Designing a minibinder against Immunity protein 26

The surface that this binder covers on Immunity protein 26, from Pasteurellaceae, is made of a largely hydrophobic helix, the loop leading into it, and a neighbouring patch of strands. The binder is a helical protein of 63 residues. All structures and binding effects here are computed rather than measured, and could be mistaken.

Target sequence: MKKIQFKEGDLFFINDIKVGKKVFSFENKYRLGKLIYISSLFKDMIGFIPSEDTFNTIPENLNEIKFLENVIYTGNSELKNSNWKIIGYQNITNNEITLTKRRVANAIMIKDDEIRICTDDDYKKYKNQGIAGLAAVHYLLTNI

Starting binder: MKKEEIFKIFEEALEEGDIENALDFAADADEETFEEVVEVLKELFKKYGNNPTKKDVEAVVFN

Predicted starting complex, target first:
Amino acid sequence: MKKIQFKEGDLFFINDIKVGKKVFSFENKYRLGKLIYISSLFKDMIGFIPSEDTFNTIPENLNEIKFLENVIYTGNSELKNSNWKIIGYQNITNNEITLTKRRVANAIMIKDDEIRICTDDDYKKYKNQGIAGLAAVHYLLTNI
Amino acid sequence: MKKEEIFKIFEEALEEGDIENALDFAADADEETFEEVVEVLKELFKKYGNNPTKKDVEAVVFN
Repeated sequence: MKKIQFKEGDLFFINDIKVGKKVFSFENKYRLGKLIYISSLFKDMIGFIPSEDTFNTIPENLNEIKFLENVIYTGNSELKNSNWKIIGYQNITNNEITLTKRRVANAIMIKDDEIRICTDDDYKKYKNQGIAGLAAVHYLLTNI
Repeated sequence: MKKEEIFKIFEEALEEGDIENALDFAADADEETFEEVVEVLKELFKKYGNNPTKKDVEAVVFN
């Protein structure tokens, strides 16, 4: 079987999630993801933004899809295995790139680029980046 | 006994940087344990907002 390729700008359908024996269903309220960041610094990490609307099936008109500004950082396994099926593409805007501004340890990052060392105020303002597991992704997407 | 298991689940999630990862660590636990993790997570966000500390978890889990 061939490895599935994905790139920044890809749109994907976020299907029901299995973790161990548990199934975390979206109960016909499925979101799309827009892949805005493929990390070179964190192994297998991606960042995506979820669609504003939910859908009961893959929508036909992808041009009108709007996305939230909350970036979720997670592993790439569901993209690699096609459970999160790639369904289209949108260019990434400059605003969407800036959504990846976050604290990683003692640095403020945008995507893979360190833009500054944290000040004392930055430690108060920015939570350290985590990497969400799949059950956490389900929780985040159902509690927007 | 079970409270210590719950606390350890959240302790591991905090070490990974996302407290919601407690759900991933509890995914293979029995249903009672998983449901308790969900309830503790909801209470943590209600009481302490989006960035609960280890001490906040200790307070909720152990009363």

At the start, binder D18 and N21 meet the target loop, and binder D24 hydrogen-bonds to the backbone where the target helix begins. Binder E20, L23, L41 and F45 surround target Y139. On the strands, binder A27 touches target V19, binder E31 pairs with target K22, and binder F34 lies against target K22 and F24. Each step mutates the baseline, the best design so far.

1. What happens with L to A at position 23 and A to E at position 27, both in the binder's second helix? Computed binding goes down sharply, and the baseline stays. L23 normally rests against target A135 and Y139, and A27 against target V19. The mutant cannot be placed reliably, so we can only infer a cost from shrinking one hydrophobic side chain, charging the other, or both.

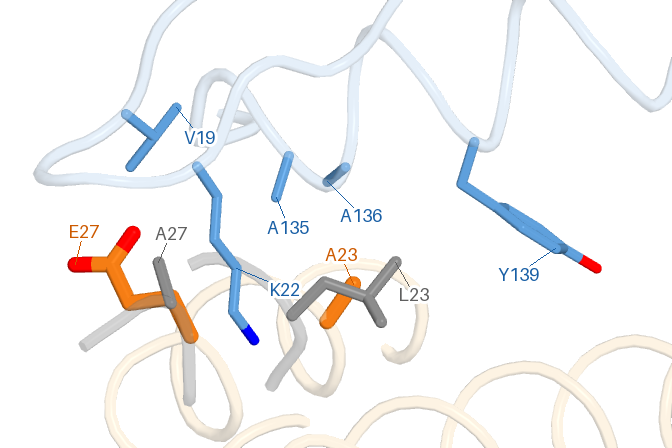
L to A at position 23 and A to E at position 27, with old side chains gray, new ones orange, and target residues including V19, A135 and Y139 blue. Throughout, dashed lines are the polar contacts of just the one model drawn; a bond that most other predictions lack is treated as absent in the text.

2. How about A to D at position 27 with F to Y at position 34, in the third helix? The pair is predicted to be very damaging and is dropped. Both mutations add polar groups where the baseline meets the target strands, but without a trustworthy bound structure their contacts are unknown.

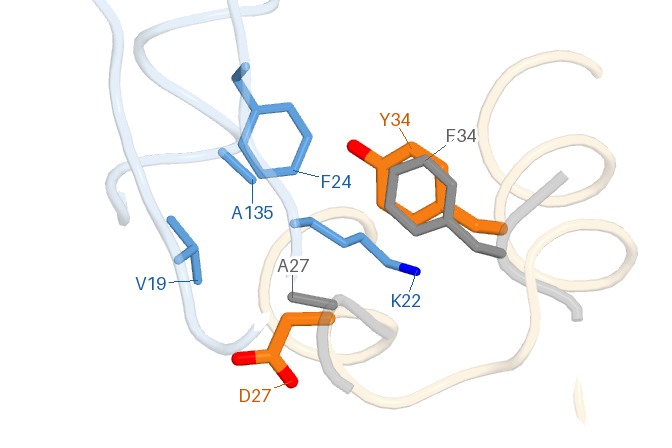
A to D at position 27 and F to Y at position 34, near target V19, K22 and F24.

3. What follows from G to S at loop position 17 and E to D at position 31, in the third helix? This design is predicted to bind better and becomes the baseline. Where glycine only grazes the target loop, serine hydrogen-bonds to target N128, while the shorter D31 keeps the salt bridge to target K22. Either mutation could account for the gain.

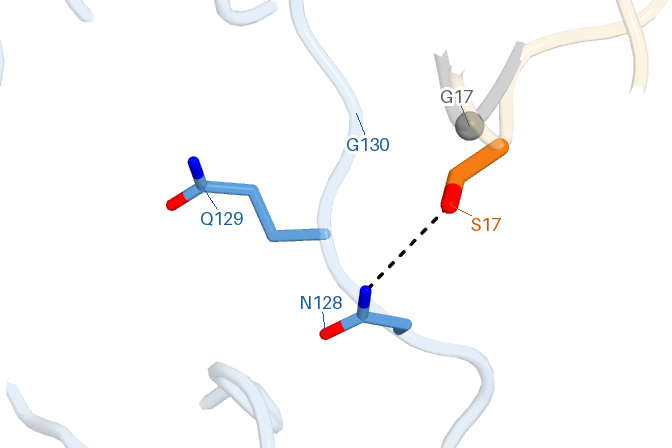
G to S at position 17, beside target N128, Q129 and G130.

4. What do A to K at loop position 29 and K to E at position 46, in the third helix, do? Computed binding goes up, and both are carried forward. A29 has a backbone hydrogen bond to target K22, whereas K29 merely brushes that residue, and position 46 has no lasting target contact in either form. The contacts do not explain this gain.

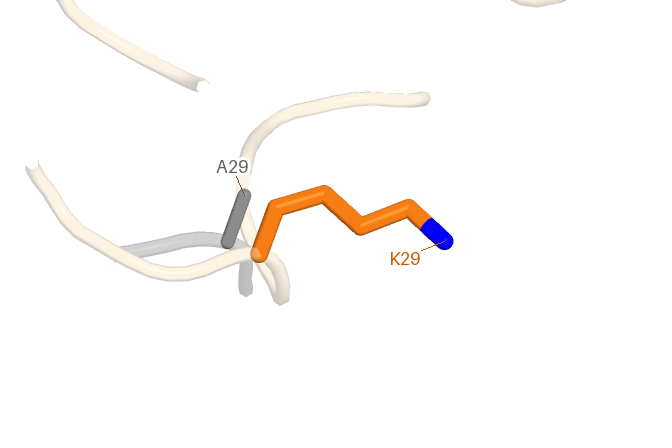
A to K at position 29, with no target residue near enough to be drawn.

5. And if S to G at position 17 comes with A to E at position 27? The design is much less likely to bind, by the model, and is set aside. Glycine gives up the hydrogen bond to target N128, and glutamate takes alanine's place against target V19. A carboxylate beside valine is plausibly costly, since it sheds water without gaining a polar partner.

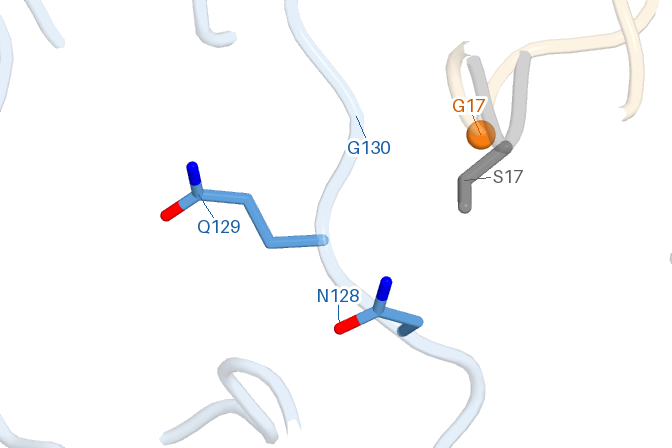
S to G at position 17, next to target N128, Q129 and G130.

6. How does the binder fare with L to A at position 23 and F to L at position 45, in the third helix? It is predicted to bind far worse, so the baseline holds. Both original side chains lean on target Y139, and smaller ones may leave that ring poorly covered. No dependable complex emerges to confirm this.

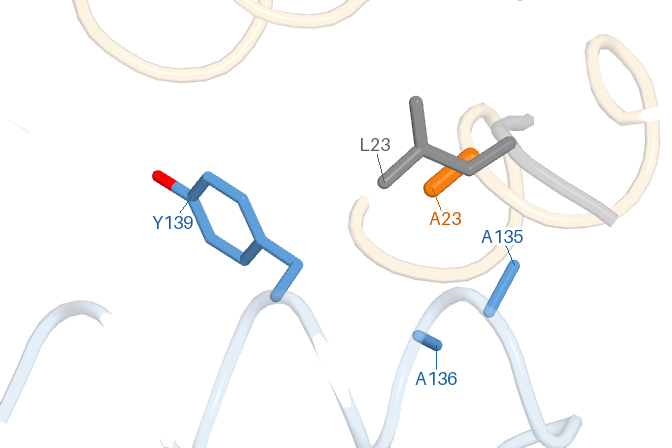
L to A at position 23, with target A135, A136 and Y139.

7. What would you expect from D to S at position 24, in the second helix, with F to Y at position 45? Computed binding falls steeply, and neither is kept. D24 hydrogen-bonds to the backbone of target L134, A135 and A136, but serine bonds only to A136. Binder D18 also loses its bond to target A132, while Y45 still meets target Y139. The exposed backbone amides at the start of a helix suit a carboxylate, which serine probably cannot replace.

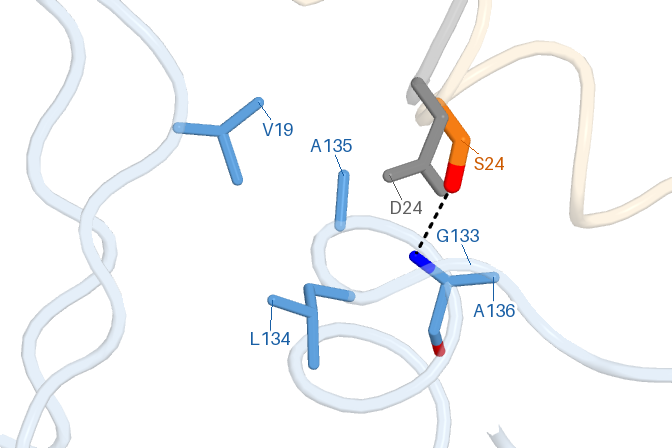
D to S at position 24, facing target G133, L134, A135 and A136.

8. What about D to E at position 24 with A to V at position 27? The combination is predicted to be strongly damaging and is discarded. E24 preserves aspartate's backbone hydrogen bonds, and V27 reaches target F24 as well as V19, so lost contacts are no explanation. The larger side chains may fit only with strain.

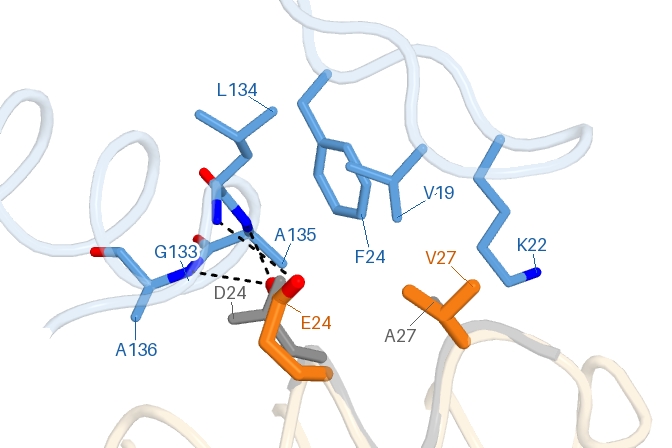
D to E at position 24 and A to V at position 27, near target V19, F24 and L134 through A136.

9. Where do E to D at position 20, in the second helix, and D to A at position 31 lead? The result is predicted to bind much worse, leaving the baseline in place. E20 lies along target A136, Y139 and L140, whereas the shorter D20 only skims A136 and L140. A31 cannot form the salt bridge to target K22. Binder S17, D18 and F45 lose interactions too, suggesting a wider loosening.

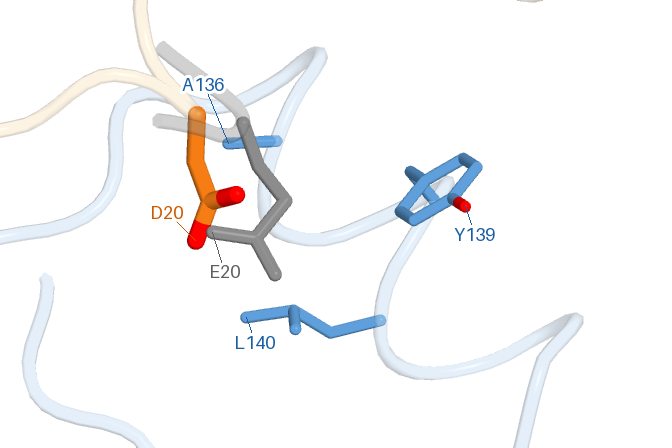
E to D at position 20, with target A136, Y139 and L140.

10. What comes of S to G at position 17 together with D to Q at position 18? The pair is predicted to be advantageous and joins the baseline. The hydrogen bond to target N128 goes, as do D18's salt bridge to target K127 and its bonds to the backbone of target I131 and A132. Q18 instead nestles against I131 and A132. A neutral side chain may be cheaper to bury here, though the two mutations are not separated.

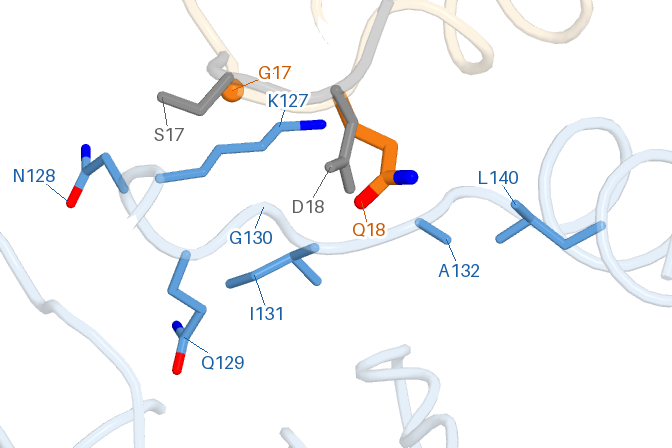
S to G at position 17 and D to Q at position 18, along target K127 through A132.

11. How do L to V at position 23 and A to M at position 27 turn out? Computed binding drops a long way, and both are left behind. V23 still touches target A135 but loses Y139, while M27 spreads beyond target V19 to K22 and F24. Binder N21 no longer rests on target A132, nor binder F45 on target Y139. Added bulk at one site and lost reach at the other may tilt the binder.

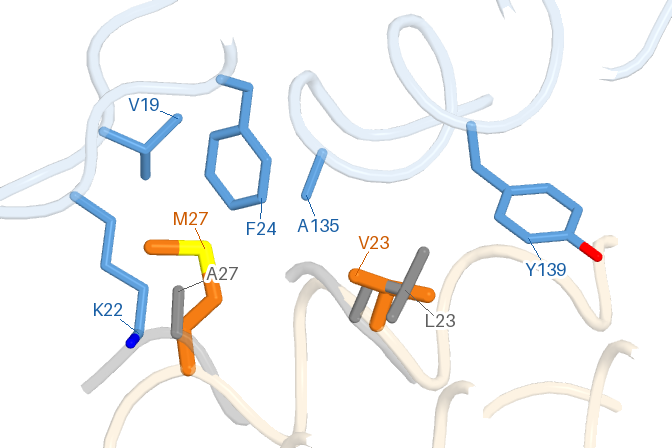
L to V at position 23 and A to M at position 27, among target V19, K22, F24, A135 and Y139.

12. What if the mutations are L to F at position 23 and A to D at position 27? By the model, this design is far less likely to bind, and the baseline stands. F23 retains target A135 and Y139, and D27 retains target V19, so the partners alone reveal little. Crowding by the ring or charge against valine could be responsible.

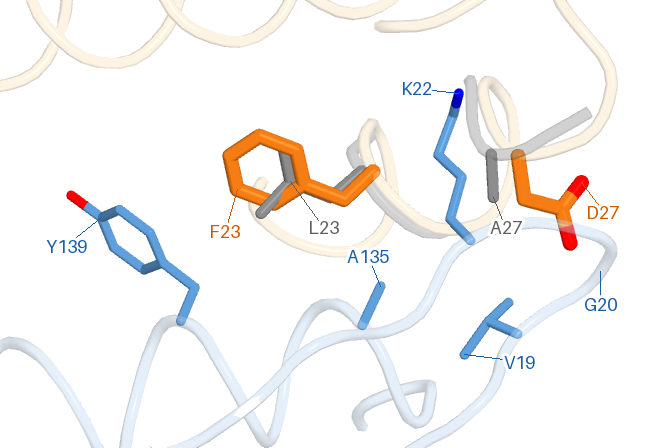
L to F at position 23 and A to D at position 27, near target V19, A135 and Y139.

13. What is the effect of A to K at position 26, in the second helix, and F to K at position 45? The variant is predicted to bind far worse and is not kept. A26 lightly touches target K22 and F45 sits against target Y139, but neither lysine holds a stable target contact. Loss of the aromatic contact is a plausible cause, as is repulsion from target K22.

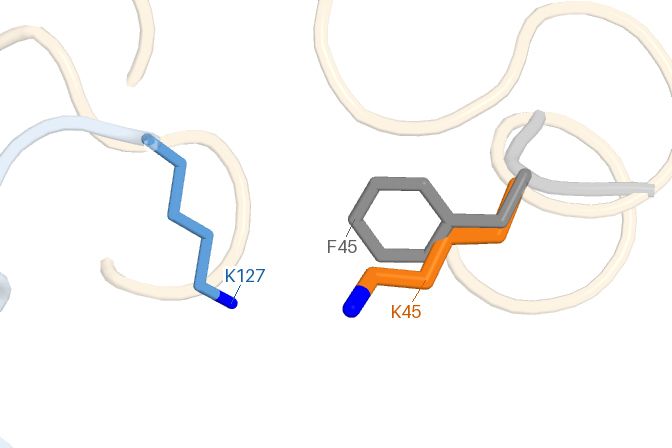
F to K at position 45, with target K127 and the old binder laid onto the new pose.

14. How about E to K at position 20 alongside A to D at position 27? Computed binding goes down heavily, and the baseline is unchanged. One mutation reverses a charge next to the target helix, and the other adds a charge where alanine meets target V19. The binder's placement is too uncertain to show what either new side chain does.

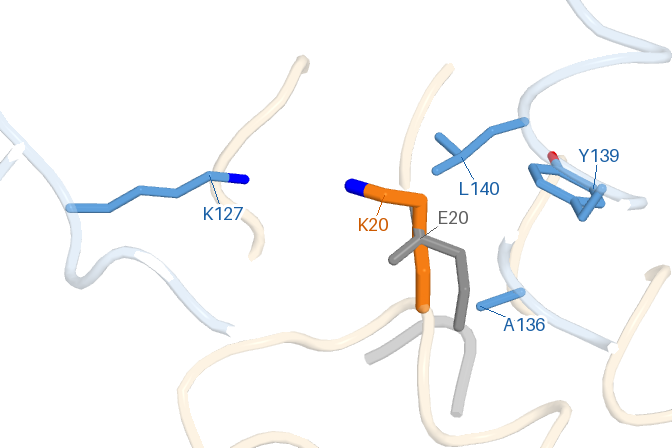
E to K at position 20, with target K127, A136, Y139 and L140.

15. What happens in the third helix with F to Y at position 34 and L to M at position 41? The design is predicted to bind worse, though not drastically, and is passed over. Y34 keeps phenylalanine's partners, target K22 and F24, and M41 keeps leucine's, target Y139. The contacts leave the decline unexplained, although the added hydroxyl or the more flexible methionine might carry a cost.

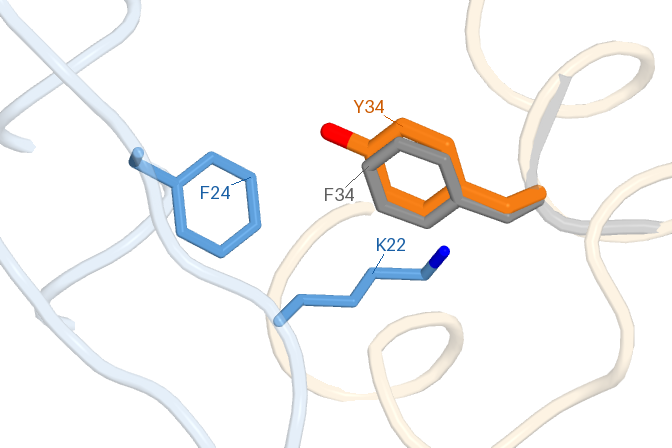
F to Y at position 34, beside target K22 and F24.

16. What would E to A at position 20 and D to Y at position 24 do? They are predicted to be highly damaging, and neither survives. Both positions leave the target helix as the binder settles differently, with A20 against target F42 and Y24 against target F42 and A105. Tyrosine cannot reproduce aspartate's grip on the backbone, and alanine lacks glutamate's reach, which may explain the move.

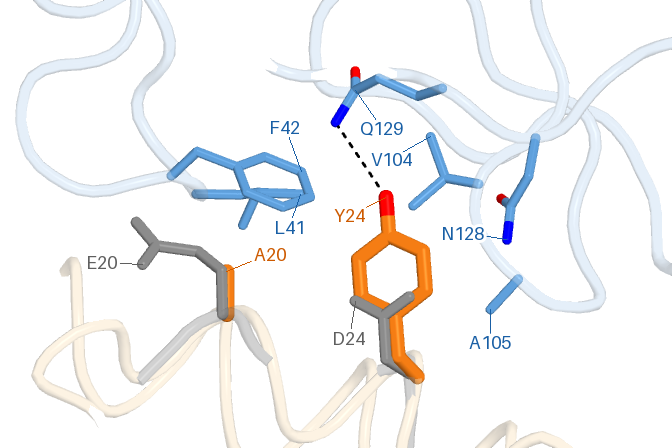
E to A at position 20 and D to Y at position 24, near target F42 and A105, with the old binder laid onto the new pose.

17. And Q to M at position 18 with K to H at position 29, both in loops? These are predicted to be tolerated, with computed binding about level, so the baseline remains. M18 keeps glutamine's contacts with target I131 and A132 and adds target G130 and L140. H29, like lysine, scarcely meets target K22. A broader contact evidently need not improve the prediction.

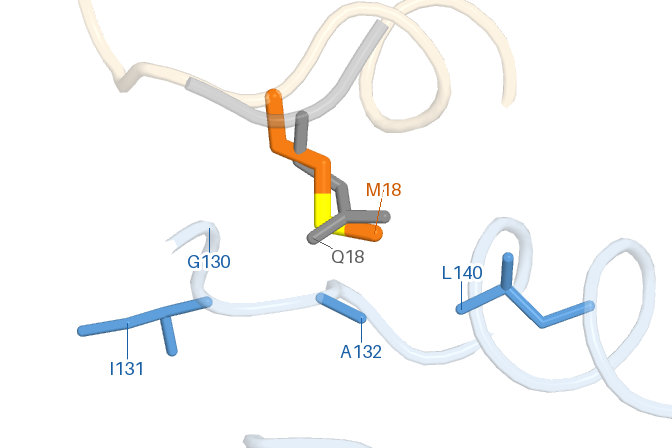
Q to M at position 18, with target G130, I131, A132 and L140.

18. How does E to D at position 16, in the first helix, combine with Q to H at position 18? Computed binding falls greatly, and the pair is dropped. D16 loses glutamate's faint contact with the target loop, while H18 touches target G130 in addition to I131 and A132. These modest differences give no clear cause, though a rigid ring may fit less easily than glutamine or methionine.

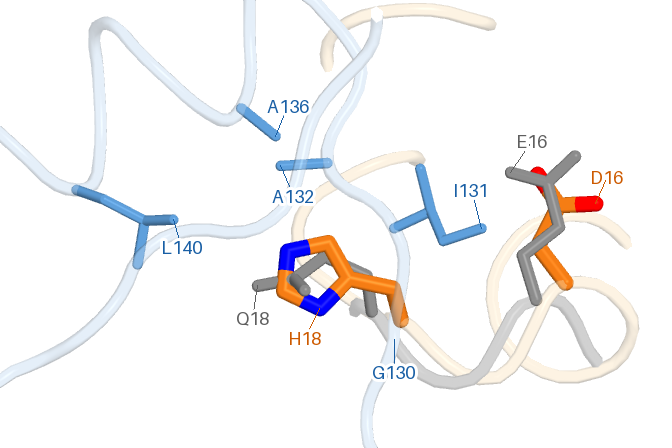
E to D at position 16 and Q to H at position 18, by target G130, I131 and A132.

19. What do you make of A to E at position 27 with F to Q at position 34? The design is much less likely to bind, by the model, and the baseline is retained. E27 again puts a charge against target V19. Q34 trades the ring's contact with target K22 and F24 for a hydrogen bond to K22, and binder D31 loses its salt bridge to that lysine. The new bond seems a poor exchange for hydrophobic cover on the strands.

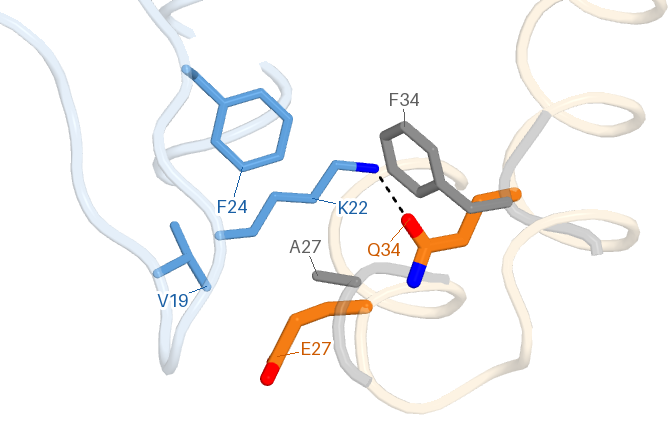
A to E at position 27 and F to Q at position 34, facing target V19, K22 and F24.

The best design overall is the baseline from step 10, which is predicted to bind far better than the start and has a confidently modelled interface. It carries D to Q at position 18, A to K at position 29, E to D at position 31 and K to E at position 46, with position 17 back to glycine.

Final binder: MKKEEIFKIFEEALEEGQIENALDFAADKDDETFEEVVEVLKELFEKYGNNPTKKDVEAVVFN

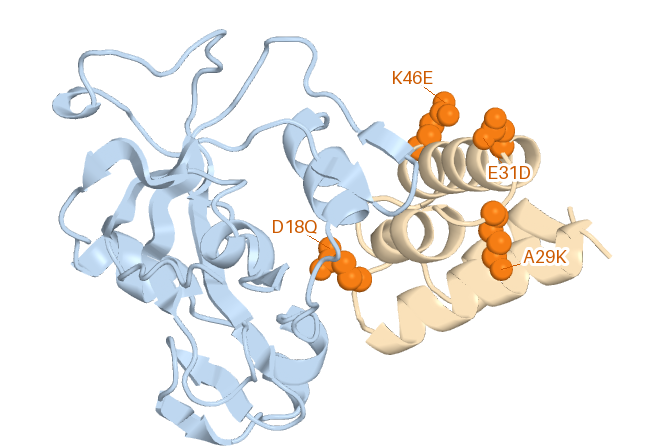
The whole final complex, with the target pale blue, the binder pale orange, and side chains that differ from the start as orange spheres.

So what does this target want from a binder? At the target helix, the predictions favor binder D24 to engage the backbone of target L134, A135 and A136, the long side chain of binder E20 to lie along the surface, and hydrophobic binder L23, L41 and F45 around target Y139. On the strands, they favor a small, nonpolar binder A27 against target V19, an acidic binder D31 for target K22, and an aromatic binder F34 over target K22 and F24. At the target loop, they favor binder N21 for backbone hydrogen bonds and, alongside binder G17, a flexible neutral glutamine or methionine at position 18. Binder N51 also rests against target K127 in the final model.

The predictions argue against charge or bulk at binder position 27, resizing L23, replacing D24, shortening E20 or reversing its charge, and making F34 or F45 more polar. Because the mutations come in pairs, these preferences are inferred from patterns across steps. Every predicted gain leaves the central side chains intact and alters only the loops and edges around them.